Client: The target is a DUF1858 domain-containing protein from the Parcubacteria group: MKITRKTKLKEIINDEKLRTILEEFGFPCLFCPHMKSEIETLEIGYVCDNYGIDDKKLIKKLNE

The starting antibody Fv is: VH: QVQLVQSGAEVKKPGSSVKVSCKASGGNFRTSIIHWVRQAPGQGLEWMGGITIFLGKTDYNQRFKGRVTITADESTSTAYMELSSLRSEDTAVYYCARSLLRSRTGGPPDYWGQGTLVTVSS VL: DIVMTQTPLSLSVTPGQPASISCRSSQSLLSEFGVNLLHWYLQKPGQSPQLLIYFASNRASGVPDRFSGSGSGTDFTLKISRVEAEDVGVYYCMQAFELPLTFGQGTKLEIK

Folding the sequences together gives this model.
């Protein structure tokens, strides 16, 4: 699947490889009770913008 | 270094409200959860709720049933907790505490404010 | 809500002797990533709580190595290998597995 800024976290969070990449880039805890309902709607780009993460580098890495 | 500084002690009448502030410095406020925990005299710790800053999302302990309102102001790195309809049993020390929303499982509440004594008396 | 039960509730220890505090949760605190979402705090007299142990077994920064945590699932233990006078206060376990976050009742440690 092609990953973009609009890809929702729920679509990729169960893939261990992709999850590890998100963590390496400094994504927030995705399985904490505080995030439980949010992974259904949060988009990669939105998280990157709020966490100051380079979305272009991240998305390139996620699609390799 | 991370530091949380709370507003000063307050004396309140039953039925009124109190709003306690918690100013954070030396850390990353946006990637934090700010928790509010209270401790009645001689008793244990009770989690009241928290705010996940980057989401603006609040979570409350149902025990307080809409009496607690937690907010944050990112421009001042300050969180607030307001408790309404005060009763004498709300007399307690109110703490703020920070946890990071980073890594796989998140971090513990690791830095705590100095506490704010709220006394509710007639 | 997850109920956290500490034993004993009070502990009197001769300086230099070991101490052990138990914390039991009403359900497993083991996450799907193999991490126990259980933390230990010390509240010294007149002070805010301070983090001692996180994720059941990791010492927080600046915590002496005489403090250790162990356990998994529903049963957790905090040990102090040699109690010092500065260790007096109330010890709390706390679960971060689900909301609301909940604490044990506390264990008061005194020097005799």
């Amino acid at each position: 699947m092609k990953i973009t800024r609009k890809t929702k976290l729920k679509e990729i969070i169960n893939d261990e490889k992709l999850r590890t990449i998100l963590e390496e880039f400094g994504f927030p805890c995705l399985f904490c009770p505080h995030m439980k309902s949010e992974i259904e709607t949060l988009e990669i780009g939105y998280v990157c913008d709020n966490y100051g993460i380079d979305d272009k580098k991240l998305i390139k890495k996620l699609n390799e | 270094q991370v530091q949380l500084v709370q507003s000063g002690a307050e004396v309140k009448k039953p039925g009124s409200s109190v709003k306690v502030s918690c100013k954070a410095s030396g850390g990353n406020f946006r990637t934090s959860i700010i928790h509010w925990v209270r401790q009645a005299p001689g008793q244990g710790l009770e989690w009241m709720g928290g705010i996940t800053i980057f989401l603006g999302k609040t979570d409350y302990n149902q025990r307080f049933k809409g009496r607690v309102t937690i907010t944050a102001d990112e421009s001042t790195s300050t969180a607030y907790m307001e408790l309404s309809s005060l009763r004498s049993e709300d007399t307690a020390v109110y703490y703020c505490a920070r946890s990071l929303l980073r890594s796989r499982t998140g971090g513990p509440p690791d830095y705590w404010g100095q506490g704010t004594l709220v006394t509710v008396s007639s | 809500d997850i109920v956290m039960t500490q034993t004993p509730l009070s502990l009197s220890v001769t300086p230099g002797q070991p101490a052990s505090i138990s914390c039991r949760s009403s359900q497993s605190l083991l996450s799907e990533f193999g991490v126990n979402l259980l933390h230990w705090y010390l509240q010294k007299p007149g002070q805010s709580p301070q983090l001692l142990i996180y994720f059941a077994s990791n010492r927080a920064s600046g915590v002496p190595d005489r403090f250790s945590g162990s356990g998994s699932g529903t049963d957790f233990t905090l040990k102090i290998s040699r109690v010092e006078a500065e260790d007096v206060g109330v010890y709390y376990c706390m679960q971060a597995f689900e909301l609301p976050l909940t604490f044990g009742q506390g264990t008061k440690l005194e020097i005799k």

Consultant: Every structure and outcome here is a computed prediction, unverified by measurement.

Client: Numbering sequentially along each chain, are heavy K57S and S103N with light F97W and E98Q likely to make the binder stickier?

Consultant: No, likely less sticky. Originally, heavy K57 rests against target E38, heavy S103 shares a backbone hydrogen bond with target C29, and both light residues graze target P33. The variant has no reliable pose, and no single edit can be blamed.

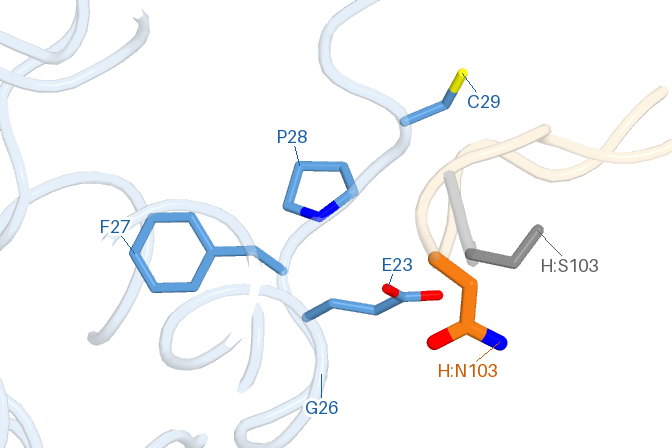
Heavy S103N near target E23, G26, F27, P28 and C29, with the old side chain gray, the new orange and the target blue. Only one of the repeated predictions is pictured each time, with dashes for its possible hydrogen bonds; the description keeps to bonds found in a majority of the models.

Client: With heavy L101S, would the binder hold on more firmly?

Consultant: No, less firmly, by prediction. The leucine contacts target P28 and M35, and its backbone hydrogen-bonds to target Y51. Serine leaves the pose uncertain, probably because it is too small and polar for that hydrophobic patch.

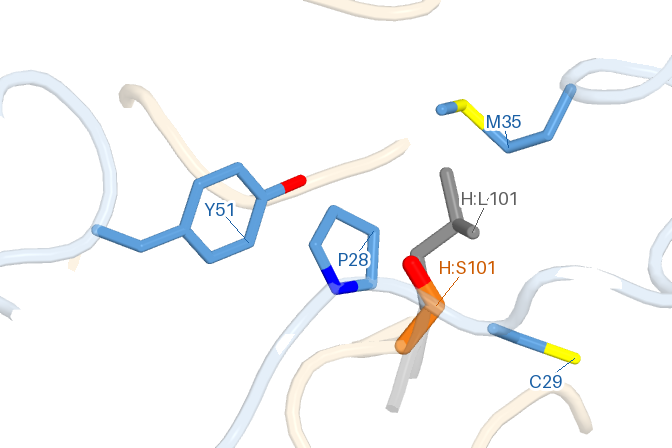
Heavy L101S near target P28, C29, M35 and Y51.

Client: Do heavy T52R, F54L, L101T and R102Y improve binding, or are they a liability?

Consultant: They are a predicted liability. Heavy T52 and R102 make only faint contact, but heavy F54 lies against target Y46, N50 and Y51. Replacing it and heavy L101 plausibly costs packing, though there is no dependable pose to confirm that.

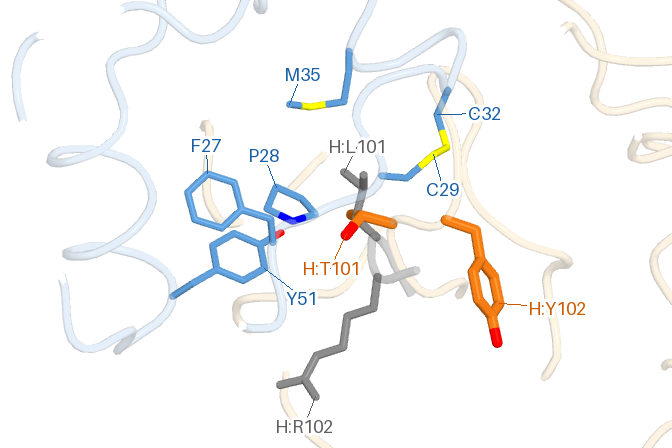
Heavy L101T and R102Y, laid onto the earlier pose, near target F27, P28, C29, C32, M35 and Y51.

Client: Is heavy R30K likely to make it stickier?

Consultant: Yes, likely stickier, and this becomes the working design. In CDR-H1, arginine and lysine both touch target N50 and hydrogen-bond to it, so the contacts don't explain the gain.

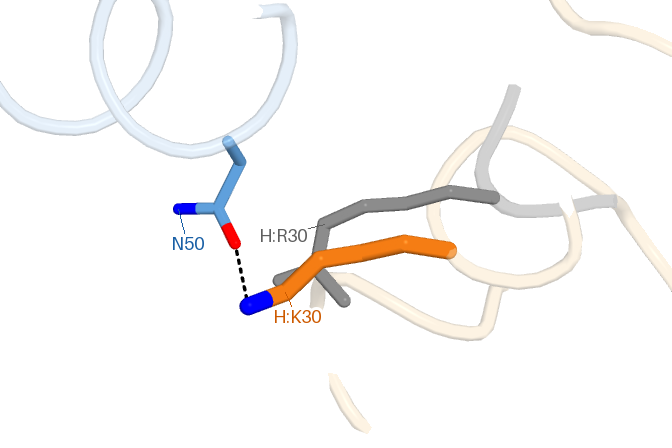
Heavy R30K beside target N50.

Client: Would heavy L101I give a firmer hold?

Consultant: No, a far weaker one is predicted. Leucine fits against target P28 and M35, whereas the isoleucine variant can't be placed confidently. Isoleucine is similarly hydrophobic but branches nearer the backbone, which suggests that shape matters here.

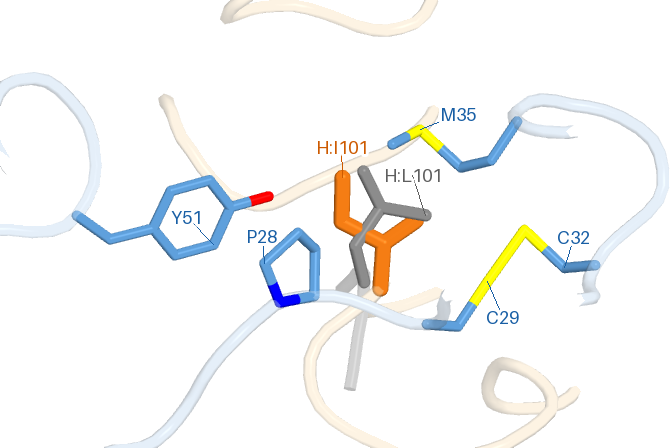
Heavy L101I near target P28, C29, C32, M35 and Y51.

Client: Is heavy L101D an improvement or a liability?

Consultant: A severe liability in the predictions, with no settled pose. Burying a charge where leucine meets target P28 and M35 would probably be costly, since aspartate must shed water to get there.

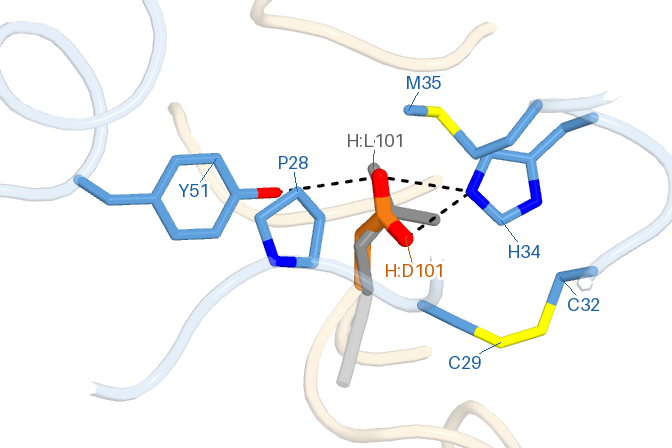
Heavy L101D near target P28, C29, C32, H34, M35 and Y51.

Client: Are heavy T52I and T105L likely to add stickiness?

Consultant: Yes, binding is expected to strengthen, and both join the working design. Heavy 52 goes from grazing target H34 to packing against it. Heavy 105 trades faint contact with target C29 and C32 for packing against F31. Hydrogen bonds also appear from heavy R102 to target G26's backbone, and between the backbones of heavy R104 and target F31, though heavy R104 nears the like-charged target R19. Larger nonpolar side chains plausibly cover the two rings better, but neither edit is isolated.

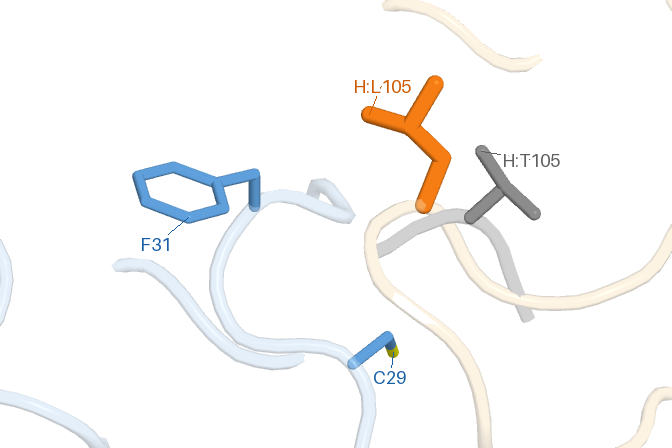
Heavy T105L near target C29 and F31.

Client: With heavy D59L and light E98V, would it hold more firmly?

Consultant: No, much less firmly, as modelled. These acids only brush target H34 and P33, respectively, and the variant has no trustworthy pose. Such slight contacts don't explain the loss.

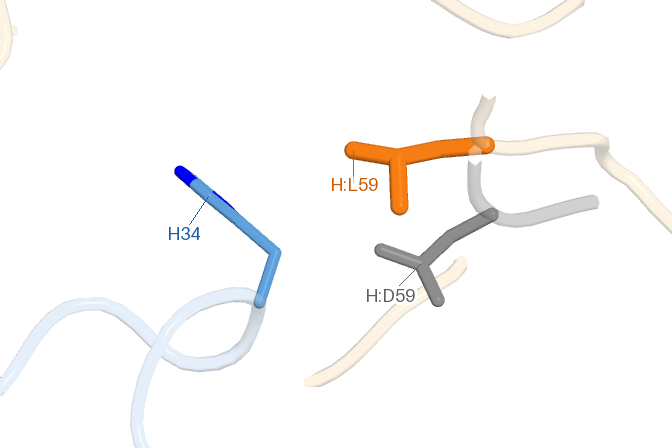
Heavy D59L beside target H34.

Client: Do light F33L and L101G help binding or hurt it?

Consultant: They are predicted to hurt badly. Light 33 still meets target F31, and light 101 has no steady contact either way. Heavy L101's backbone bond switches from target Y51 to C29, and heavy R102 loses its bond to target G26. Glycine might remove support for the neighbouring loops, but the cause is unclear.

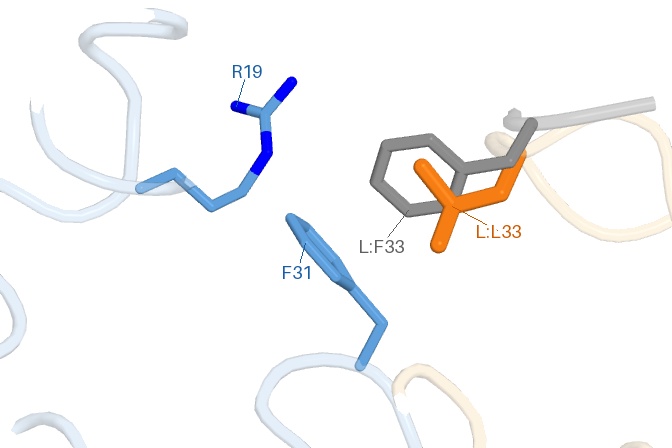
Light F33L near target R19 and F31.

Client: Are heavy K30Q and R102F likely to make it stickier?

Consultant: No, likely far less sticky. Heavy K30 touches target N50, while heavy R102 lies against target Y51 and bonds to G26's backbone. Both edits remove a flexible, positive side chain, and with the new pose unresolved, either could be responsible.

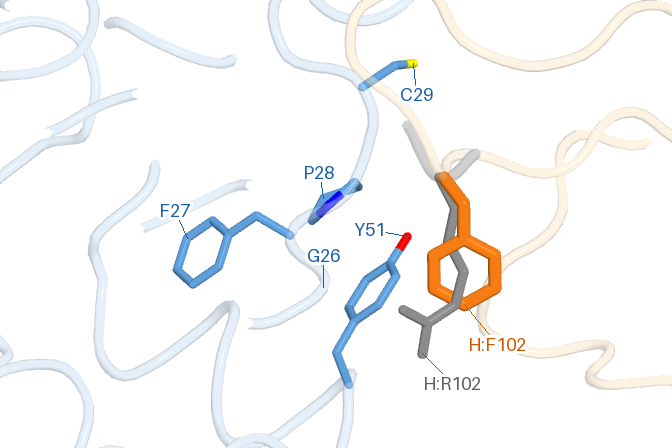
Heavy R102F near target G26, F27, P28, C29 and Y51.

Client: Would light N58D tighten the hold?

Consultant: No, it is expected to loosen it. Neither residue at this CDR-L2 position steadily touches the target. Heavy R102's bond to target G26 disappears, but that need not be the cause.

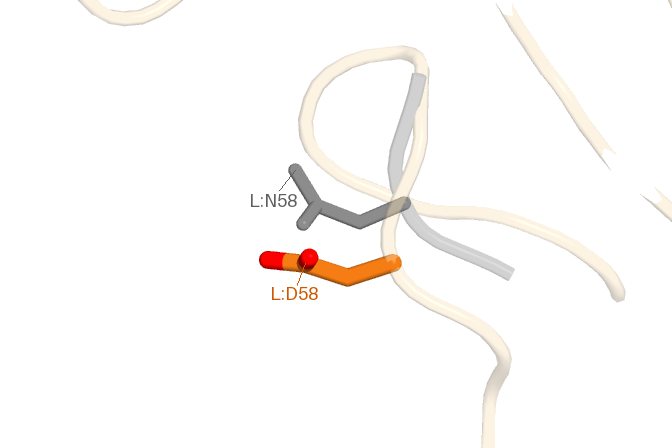
Light N58D, with no target residue close enough to draw.

Client: Does heavy R102P improve binding, or is it a liability?

Consultant: It is a large predicted liability. Arginine reaches target G26 and Y51, while proline yields no convincing pose. Proline lacks that reach and restricts the backbone, so it may distort CDR-H3.

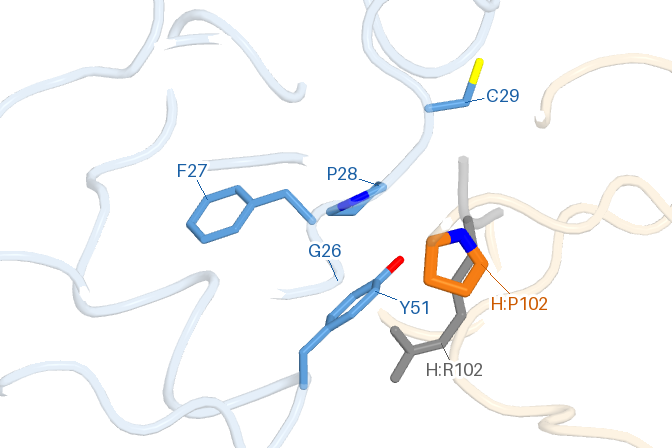
Heavy R102P near target G26, F27, P28, C29 and Y51.

Client: Are heavy S32I, I33L and L100E with light N58D likely to make it stickier?

Consultant: Yes, likely much stickier, and all four enter the working design. Only heavy 33 steadily touches the target, meeting H34 before and after. Elsewhere, heavy I52 and L55 gain packing against target M35, and heavy F54 against target P28. Heavy L101 and R102 lose their hydrogen bonds to target Y51 and G26, so broader hydrophobic contact seems to outweigh those bonds. No single edit earns the credit, and light N58D alone is unfavorable.

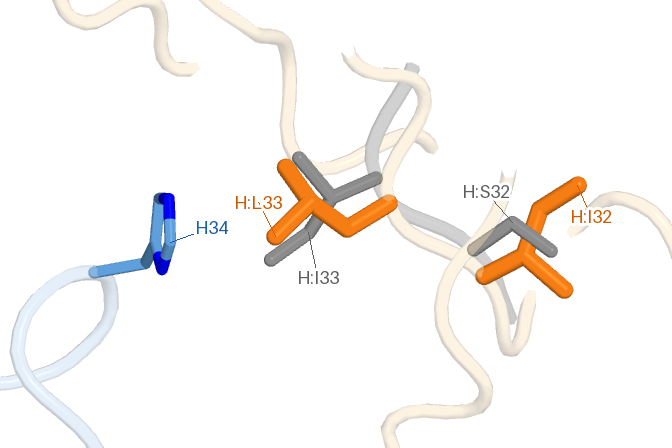
Heavy I33L and S32I with target H34.

Client: With heavy I52L and G106A plus light F33W and F97P, would it hold more firmly?

Consultant: No, far less firmly, by prediction. Heavy 52 keeps target M35 but loses H34. Light 33 stays against target F31, and the other two positions remain marginal. Heavy F54 gains a backbone bond to target Y46 but leaves P28, and heavy R104 loses its backbone bonds to target L30 and F31. Together, the edits appear to unseat several loop contacts.

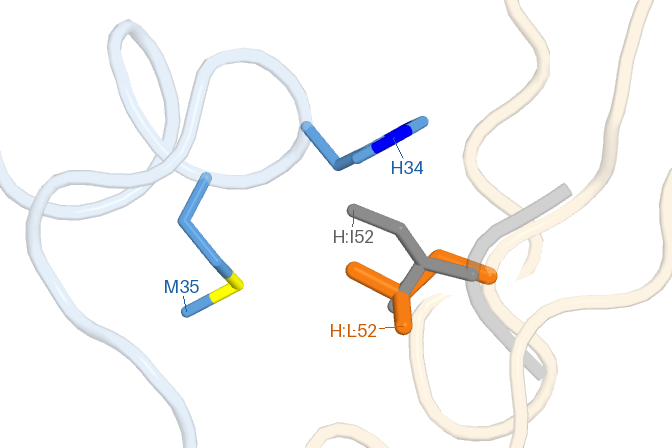
Heavy I52L near target H34 and M35.

Client: Is heavy S103G a benefit or a liability?

Consultant: A liability, as modelled. The backbone bond to target C29 survives, and heavy R102 regains its bond to target G26, so the contacts don't account for it. Glycine may make the loop too flexible.

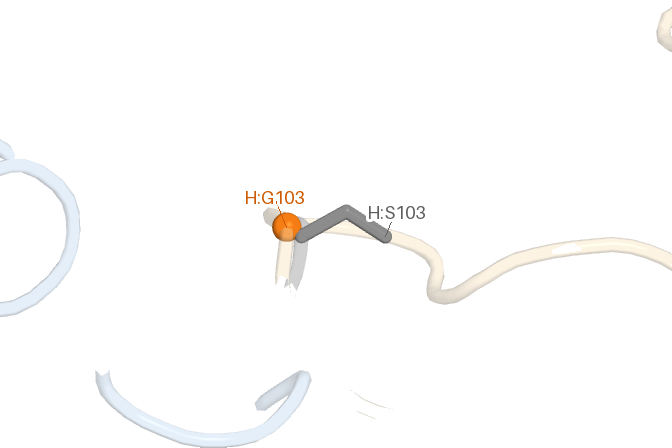
Heavy S103G, with no target residue close enough to draw.

Client: Are heavy H35V, F54L and L105S with light F33E likely to add stickiness?

Consultant: No, the binder is likely far less sticky. Heavy 54 keeps target N50 and Y51 but loses P28 and Y46. Heavy 105 gives up target F31, which light 33 still touches, and heavy 35 loses its faint contact with target H34. Heavy L101 also leaves target P28, and heavy R104's backbone bonds break, though heavy R102 gains a bond to target Y51's backbone. Reduced hydrophobic coverage is a plausible cause.

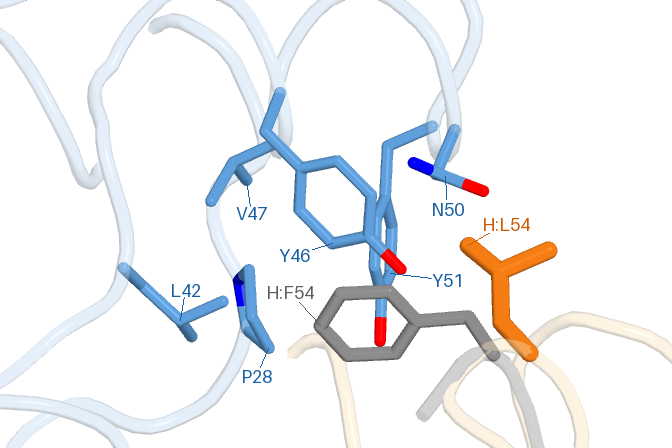
Heavy F54L near target P28, L42, Y46, V47, N50 and Y51.

Client: Would heavy D59Y, S103D and L105N with light F33L give a firmer hold?

Consultant: No, the computed hold is weaker. Heavy 59, previously marginal, now packs against target H34 and hydrogen-bonds to its backbone and to target E38. Light 33 keeps target F31. However, heavy 103 loses its bond to target C29, heavy 105 leaves target F31, heavy L55 leaves target M35 and L42, and heavy K57 loses its bond to target H34. These losses apparently outweigh the tyrosine's new contacts.

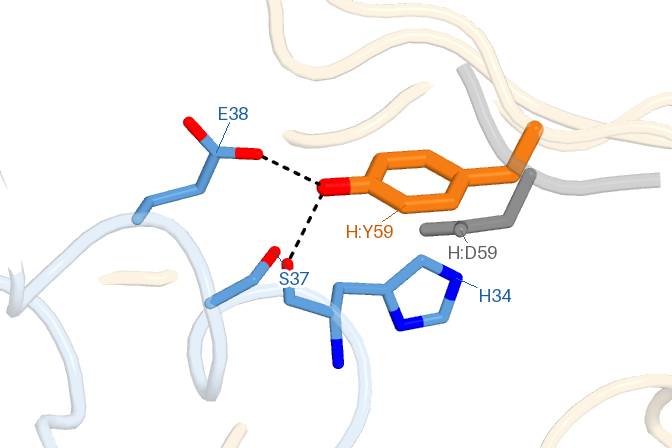
Heavy D59Y near target H34, S37 and E38.

Client: Do heavy K30R and L33I improve binding, or are they a liability?

Consultant: They are a major predicted liability. Both restore starting residues. Heavy 33 still meets target H34, and heavy 30 even adds a bond to target N50's backbone, so the contacts don't explain it. The earlier round with heavy R30K alone favors lysine, and the size of this drop hints that leucine at heavy 33 matters too.

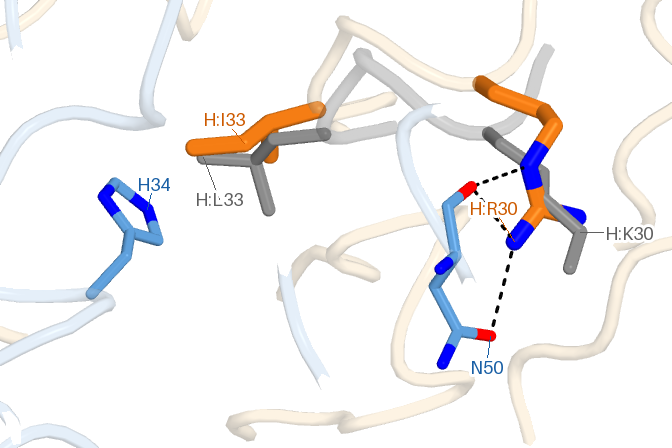
Heavy K30R and L33I near target H34 and N50.

Client: Which design comes out best overall?

Consultant: The working design carrying heavy R30K, S32I, I33L, T52I, L100E and T105L with light N58D. It has a confidently modelled interface and is predicted to bind far better than the start: VH: QVQLVQSGAEVKKPGSSVKVSCKASGGNFKTILIHWVRQAPGQGLEWMGGIIIFLGKTDYNQRFKGRVTITADESTSTAYMELSSLRSEDTAVYYCARSELRSRLGGPPDYWGQGTLVTVSS VL: DIVMTQTPLSLSVTPGQPASISCRSSQSLLSEFGVNLLHWYLQKPGQSPQLLIYFASDRASGVPDRFSGSGSGTDFTLKISRVEAEDVGVYYCMQAFELPLTFGQGTKLEIK

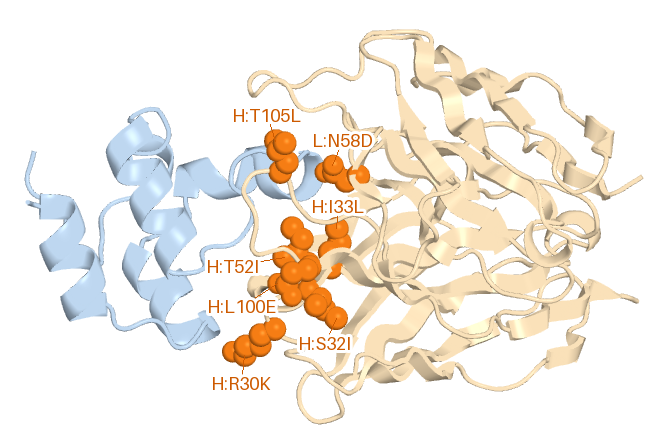
The final complex, with the target pale blue, the binder pale orange and side chains that differ from the start as orange spheres.

Client: What does this target want from a binder?

Consultant: The predictions favor closely fitted hydrophobic side chains. Heavy L33 and I52 and light L99 and L101 surround target H34, and heavy I52 and L55 cover target M35. The ring of heavy F54 spans target P28, Y46, N50 and Y51, while heavy L105 and light F33 meet target F31. At heavy 101, against target P28, leucine beats every replacement tried, even isoleucine.

Among polar residues, they favor heavy K30 at target N50, heavy R102 against target Y51 and serine at heavy 103. The best design also pairs CDR-H3's backbone with target C29 through F31, and keeps a salt bridge from heavy R104 to target E23.

They argue against polar or beta-branched residues at heavy 101, proline at heavy 102 and glycine at heavy 103. Shrinking heavy F54 or making heavy 105 polar also looks unfavorable, though that evidence comes from combined edits. Extra hydrogen bonds are not expected to help when the surrounding packing is lost.